Engineer: What surface of the target does this nanobody cover? The target is a DUF6876 family protein from Chryseobacterium.

Target sequence: MMVRKALKNSANDLYDFYQYPEELHSYRGLISITLGIHDLITEENCSWILDVILENQQTLSDHNIQIWELYRIGQDTFNLTGSTDNGEVIFTCENQKFKSFWDYLQIIKKGYLLCLPVERNIY

Starting nanobody sequence: EVQLVESGGGLVQAGESLRLSCAASGSLDDVALMGWYRQPPGKQREGVAAIGRGDRLRYAESVKGRFAISKANAKNTVYLQMNSLRPEDTAVYYCKVIKRDGAYWGQGTQVTVSS

Here is the predicted structure of the unmutated complex.
Amino acid sequence: MMVRKALKNSANDLYDFYQYPEELHSYRGLISITLGIHDLITEENCSWILDVILENQQTLSDHNIQIWELYRIGQDTFNLTGSTDNGEVIFTCENQKFKSFWDYLQIIKKGYLLCLPVERNIY
Amino acid sequence: EVQLVESGGGLVQAGESLRLSCAASGSLDDVALMGWYRQPPGKQREGVAAIGRGDRLRYAESVKGRFAISKANAKNTVYLQMNSLRPEDTAVYYCKVIKRDGAYWGQGTQVTVSS
Repeated sequence: MMVRKALKNSANDLYDFYQYPEELHSYRGLISITLGIHDLITEENCSWILDVILENQQTLSDHNIQIWELYRIGQDTFNLTGSTDNGEVIFTCENQKFKSFWDYLQIIKKGYLLCLPVERNIY
Repeated sequence: EVQLVESGGGLVQAGESLRLSCAASGSLDDVALMGWYRQPPGKQREGVAAIGRGDRLRYAESVKGRFAISKANAKNTVYLQMNSLRPEDTAVYYCKVIKRDGAYWGQGTQVTVSS
């Protein structure tokens, strides 16, 4: 049973300056990522989240929109979930060791693109 | 629990400058982001300039080279120097600070730029 801690700050509030379409980046030749995602994974040292997303697409790829959420459950411990746009949880990865300032992060997968919520309607 | 109060807005002519200030009721030493956002008439609020962790600066493309964000930690104050103002810079300008316990916003200050 997963229990979400009350979430006080979000990485998405730190990365909300991405209001214009920019040139997309390739992540490991496997998926396109936005400038916002590129800056996030570089500055927050959280590229491992993208790796988890990619490693699990063999069973999840028929969900064109996926909402990936990382949320704090303890001091240096997070859970990661993937959900459909309707909110149905389709993936869970528990007890991930990770140090960060923030308590929450959402990344959106739209087909072959990873983007931040602020970028969802730009691409 | 930080209260933010913006000041320095007003009516100016195009080409002129303004300096906005954001005074915080508590320390700014421990923040992840301090920044300025604006809401032009009839439009969504948009980011203008921010200081992130490691004093990394971000600017909206429309203000690069004209606006400069800075801080004075001893005064718990964030500044926005706005040079070469244009009518499209007309907006309510808001200060935002992100601390461990969440995001804080000021009440806003009006900037109006006439031609």

Analyst: It covers a patch of helices and loops, including the target's stretch from K8 to Y20, its acidic E43 and E44, and its aromatic F101. Numbering runs sequentially along each chain, not by an antibody scheme. All structures and binding outcomes here are computed, and none has been tested experimentally. Each design is compared with the best so far, the incumbent, and every mutation is in the binder.

Engineer: Does R56Y/K96H hurt binding?

Analyst: Yes, it is predicted to hurt badly. In the starting binder, R56 in CDR2 forms a salt bridge with target E43, while K96 in CDR3 pairs with target D16 and hydrogen-bonds to the D13 backbone. The variant has no reliable pose. Losing two positive charges facing acidic residues is a plausible cause, though their effects can't be separated.

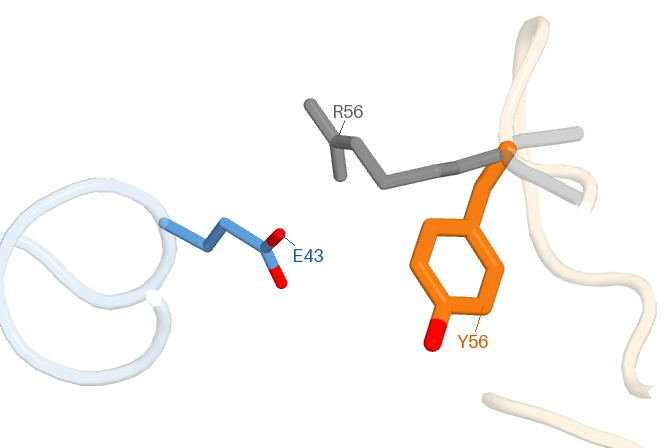
R56Y near target E43, with the variant laid onto the earlier pose, the old side chain gray, the new one orange and target residues blue. The close-ups each come from a single predicted structure, whose polar contacts are dashed; only those that persist from model to model count as bonds in the text.

Engineer: Is binding gained or reduced with R53P/R56S?

Analyst: Sharply reduced, in the prediction. These CDR2 arginines form salt bridges with target E44 and E43, respectively. Proline and serine, both short and uncharged, only graze those glutamates, probably leaving the loop poorly anchored.

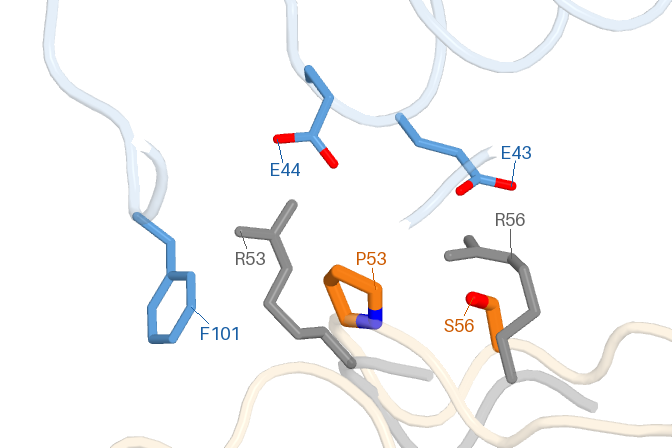
R53P/R56S with target E43, E44 and F101.

Engineer: Choose one label for A103V: beneficial, detrimental or neutral.

Analyst: Beneficial, as modeled. This CDR3 alanine has no lasting target contact, whereas valine rests against target D13, and the binder's K99 gains a backbone hydrogen bond to target N9. The extra methyl groups seem to fill a gap. This design becomes the incumbent.

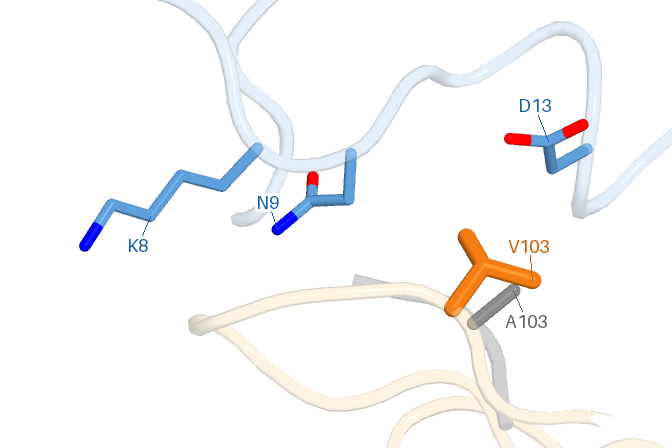
A103V with target K8, N9 and D13.

Engineer: Suppose Y59F goes in. What happens to binding?

Analyst: Predicted binding stays about level. Either ring at this CDR2 position just brushes target F17, so the hydroxyl appears to contribute little. The incumbent keeps Y59.

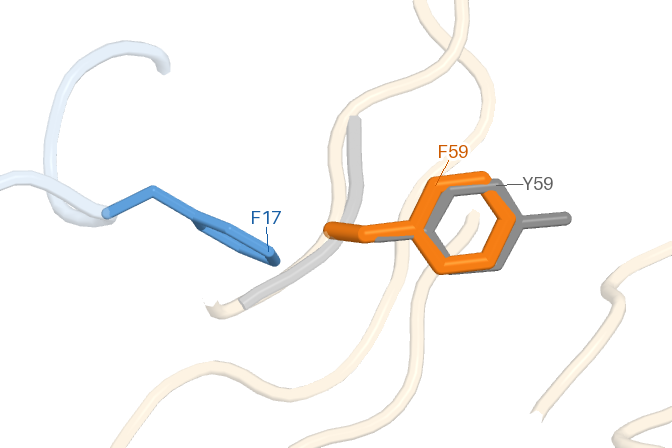
Y59F beside target F17.

Engineer: Would R53I/R56S compromise the hold on the target?

Analyst: Yes, the modeled hold weakens severely. The binder's R53 bridges to target E44, while R56 only skims target E43 in this incumbent. Neither replacement keeps a stable contact. With serine again at 56, isoleucine does not rescue the loop, which suggests that charge and reach matter here.

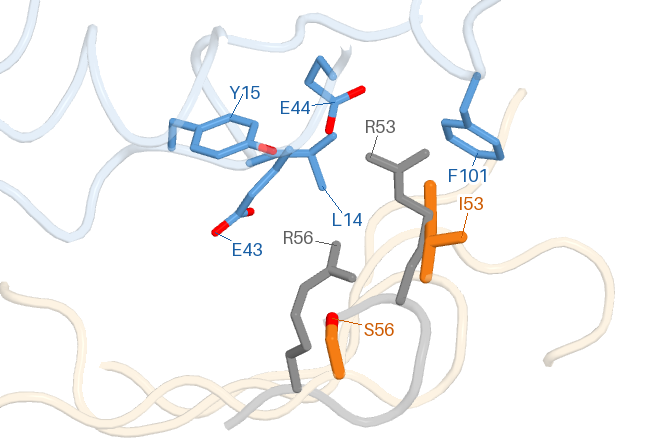
R53I/R56S with target L14, Y15, E43, E44 and F101.

Engineer: Assume R100I/G102S is introduced. Is binding predicted to drop?

Analyst: Yes, steeply. At CDR3 position 100, isoleucine keeps arginine's backbone hydrogen bond to target N9 and its packing on target F101, but loses a hydrogen bond to the F101 backbone. Glycine at 102 grazes target K8, and serine grazes N9 instead. Removing a positive charge near target R72 and gaining contact between binder R53 and target F101 evidently don't compensate. The lost bond or reduced loop flexibility could be responsible.

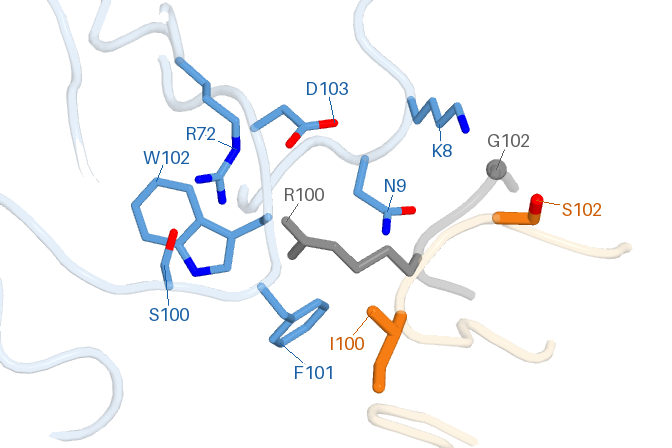
R100I/G102S with target K8, N9, R72 and F101.

Engineer: Does I98W hurt binding?

Analyst: Yes, heavily, according to the model. This CDR3 isoleucine sits against target D13 and L14. Tryptophan also reaches target N9, S10, A11 and W102, and binder R56 gains a salt bridge with target D39, but binder K99 loses its backbone bond to N9. The large ring may displace the loop, so touching more need not mean fitting better.

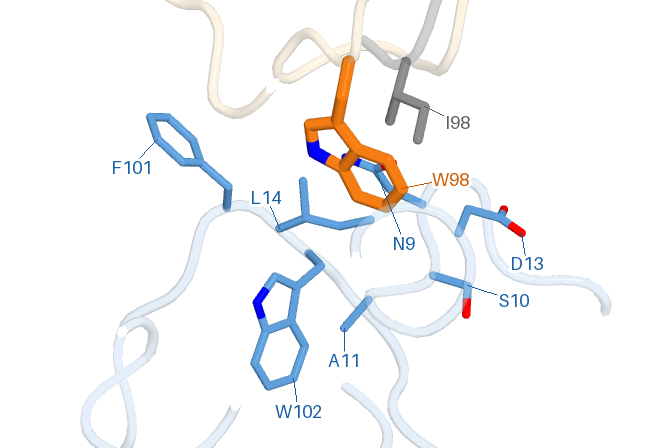
I98W with target N9, S10, A11, D13, L14 and W102.

Engineer: Is binding gained or reduced with I98V?

Analyst: Gained, by prediction. Valine retains the packing on target L14, with less contact to D13. Meanwhile the binder's A32 now meets L14, and its V103 meets target N9. A slightly smaller side chain may let its neighbors settle closer. I98V joins A103V in the incumbent.

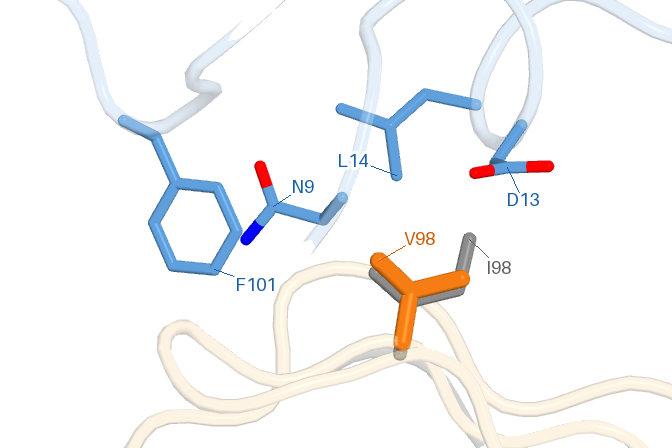
I98V with target N9, D13, L14 and F101.

Engineer: Which label fits A32G/M34A: beneficial, detrimental or neutral?

Analyst: The prediction says beneficial. In CDR1, A32 packs against target L14 and F101, which glycine hardly touches, and neither residue at 34 makes lasting target contact. Elsewhere, the binder's framework R45 gains a backbone hydrogen bond to target Q19, R53 packs on target F101, and R56 on target E43. Binder R100 loses its bond to the F101 backbone but also its closeness to target R72. Trimming CDR1 may let the binder reseat, though neither mutation can be credited alone. Both enter the incumbent.

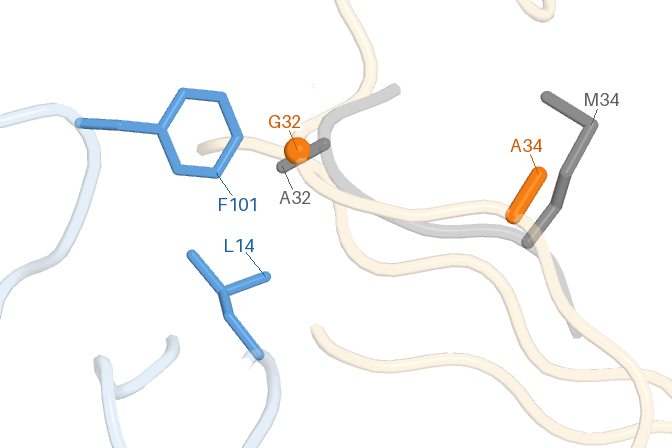
A32G/M34A with target L14 and F101.

Engineer: If A50K is introduced, what happens to binding?

Analyst: It is expected to stay put. Like the CDR2 alanine, lysine lies against target F17. It adds a hydrogen bond to the target's L14 backbone, and binder R58 gains packing on target Y18. The cost of taking a charge out of water might offset these gains. A50 stays.

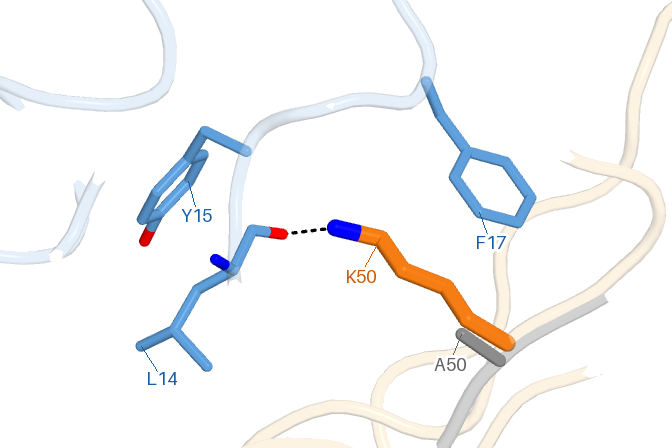
A50K with target L14, Y15 and F17.

Engineer: Would G32F compromise the hold?

Analyst: Yes, a large loss is predicted. Phenylalanine packs against target F101, which glycine scarcely reaches. But the binder loses the backbone bonds from R45 to target Q19 and from K99 to target N9, plus V103's packing on N9. The ring probably props the surfaces apart.

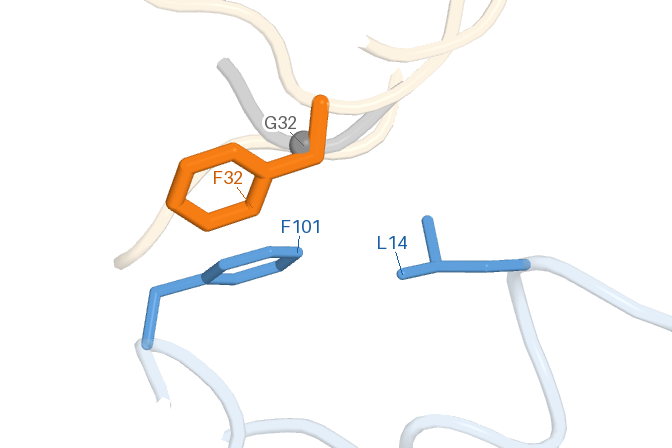
G32F with target L14 and F101.

Engineer: Assume G32F/R58I instead. Does predicted binding drop?

Analyst: Yes, far below the incumbent. F32 again meets target F101, and the binder's R45 and V103 again lose contacts. In CDR2, isoleucine preserves R58's packing on target F17 but not its hydrogen bond to Y18 or salt bridge with E43. Binder E61 also approaches the like-charged target E22. Since G32F alone is so costly, the share due to R58I is unclear.

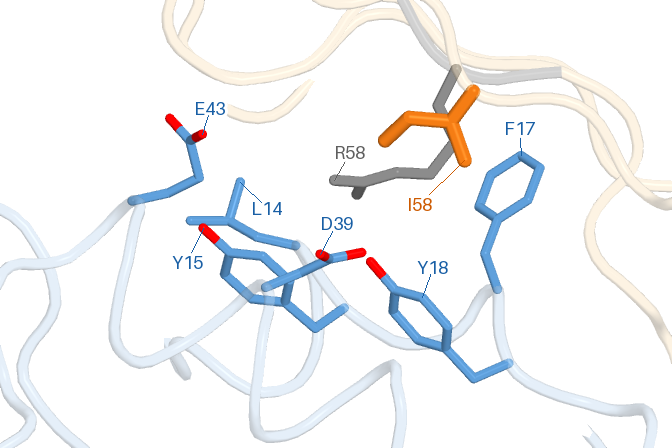
R58I with target F17, Y18 and E43.

Engineer: Does R53P/V103A hurt binding?

Analyst: Yes, the model shows it hurting. Proline trades R53's salt bridge with target E44 and packing on F101 for contact with target L14 and Y15. Alanine at 103 still touches target D13 but no longer N9. Binder R56 and R58 find new contacts, yet R58 loses its bridge to target E43, and R45 its bond to target Q19. Either mutation could contribute.

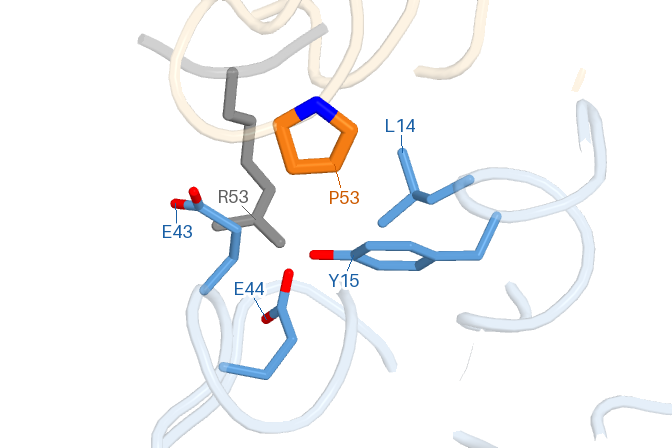
R53P with target L14, Y15, E43 and E44, with the old binder laid onto the new pose.

Engineer: Is binding gained or reduced with G102A?

Analyst: Reduced, as computed. Both glycine and alanine only brush target K8, so the contacts don't explain it. CDR3 may need a backbone shape that glycine adopts more easily, which would also fit the design containing G102S.

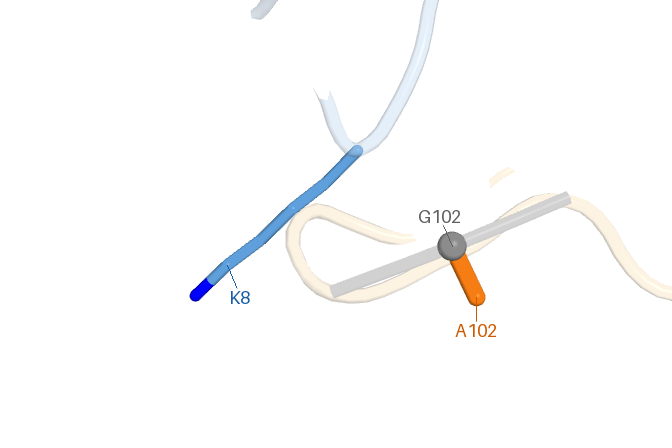
G102A beside target K8.

Engineer: Choose a label for V98W: beneficial, detrimental or neutral.

Analyst: Strongly detrimental, in the prediction. Beyond valine's contacts with target D13 and L14, tryptophan reaches target N9, F101 and W102 and hydrogen-bonds to the S10 backbone. However, binder R45 loses its bond to target Q19, and V103 leaves target N9. As with I98W, the bulk seems to disturb the surrounding fit.

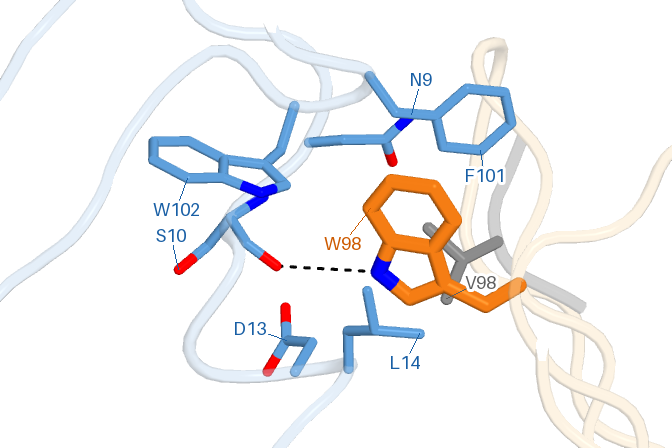
V98W with target N9, S10, D13, L14, F101 and W102.

Engineer: Say V103E goes in. What happens to binding?

Analyst: Predicted binding falls sharply. Valine's packing on target N9 and D13 gives way to a negative charge beside D13, and binder R45 loses its bond to target Q19. Repulsion between the two carboxylates is the likely cause.

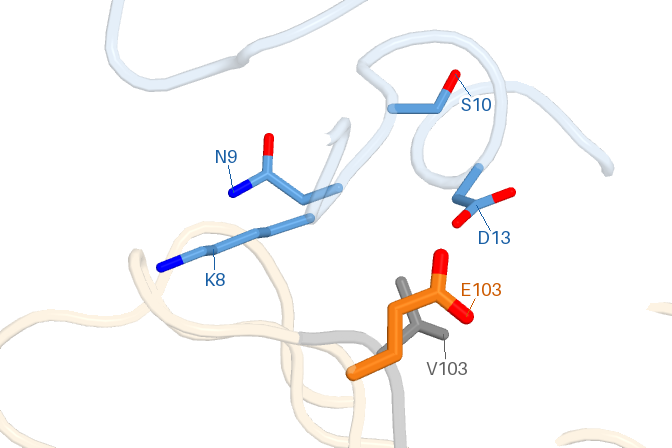
V103E with target K8, N9, S10 and D13.

Engineer: Would L33I compromise the hold?

Analyst: Unlikely; the modeled hold is about the same. Both side chains at this CDR1 position lie against target L14, a hydrophobic contact that apparently tolerates either branching pattern. L33 stays.

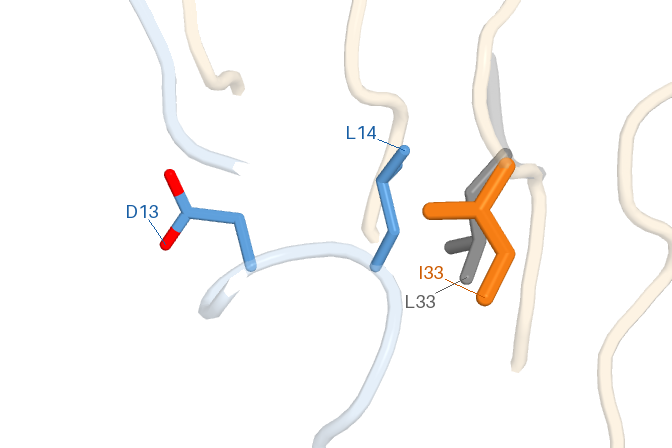
L33I with target D13 and L14.

Engineer: Assume D30S is introduced. Is binding predicted to drop?

Analyst: No, it is predicted to stay roughly level. Aspartate and serine at this CDR1 position both just skim target F101. Binder R100 regains its bond to the F101 backbone but again lies near the positive target R72, and these may cancel. The incumbent is unchanged.

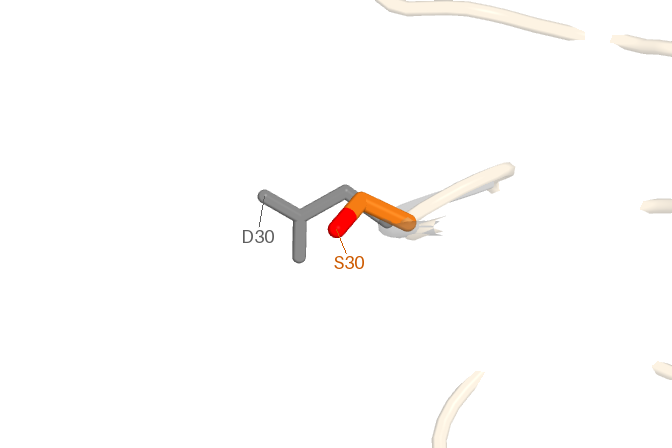
D30S, with no target residue close enough to be drawn.

Engineer: Which design is best overall?

Analyst: The one carrying A32G/M34A/I98V/A103V. It is predicted to bind far better than the starting nanobody, with a confidently modeled interface.

Final sequence: EVQLVESGGGLVQAGESLRLSCAASGSLDDVGLAGWYRQPPGKQREGVAAIGRGDRLRYAESVKGRFAISKANAKNTVYLQMNSLRPEDTAVYYCKVVKRDGVYWGQGTQVTVSS

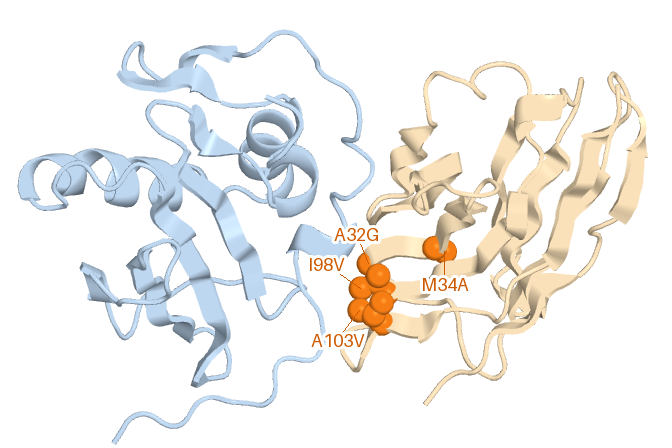
The whole final complex, with the target pale blue, the binder pale orange and side chains that differ from the start as orange spheres.

Engineer: So what does this target want from a binder?

Analyst: The predictions favor long, positive side chains facing its acidic residues: binder R53 at target E44, R56 and R58 at E43, and K96 at D16. Those positions are only varied alongside other mutations, so their individual weights are uncertain.

They also favor modest hydrophobic side chains: leucine or isoleucine at binder position 33 and valine at 98 against target L14, and valine at 103 against target N9 and D13. Around these, binder Y37 contacts target D16 and F17, A50 and R58 cover F17, and R53 and R100 cover target F101. Backbone bonds from binder R45 to target Q19 and from K99 to target N9 complete the interface.

In the binder, the models favor keeping glycine at 102 and the small pair G32 and A34. They disfavor large rings at 32 or 98, a negative charge at 103, and stripping the positive charges from CDR2.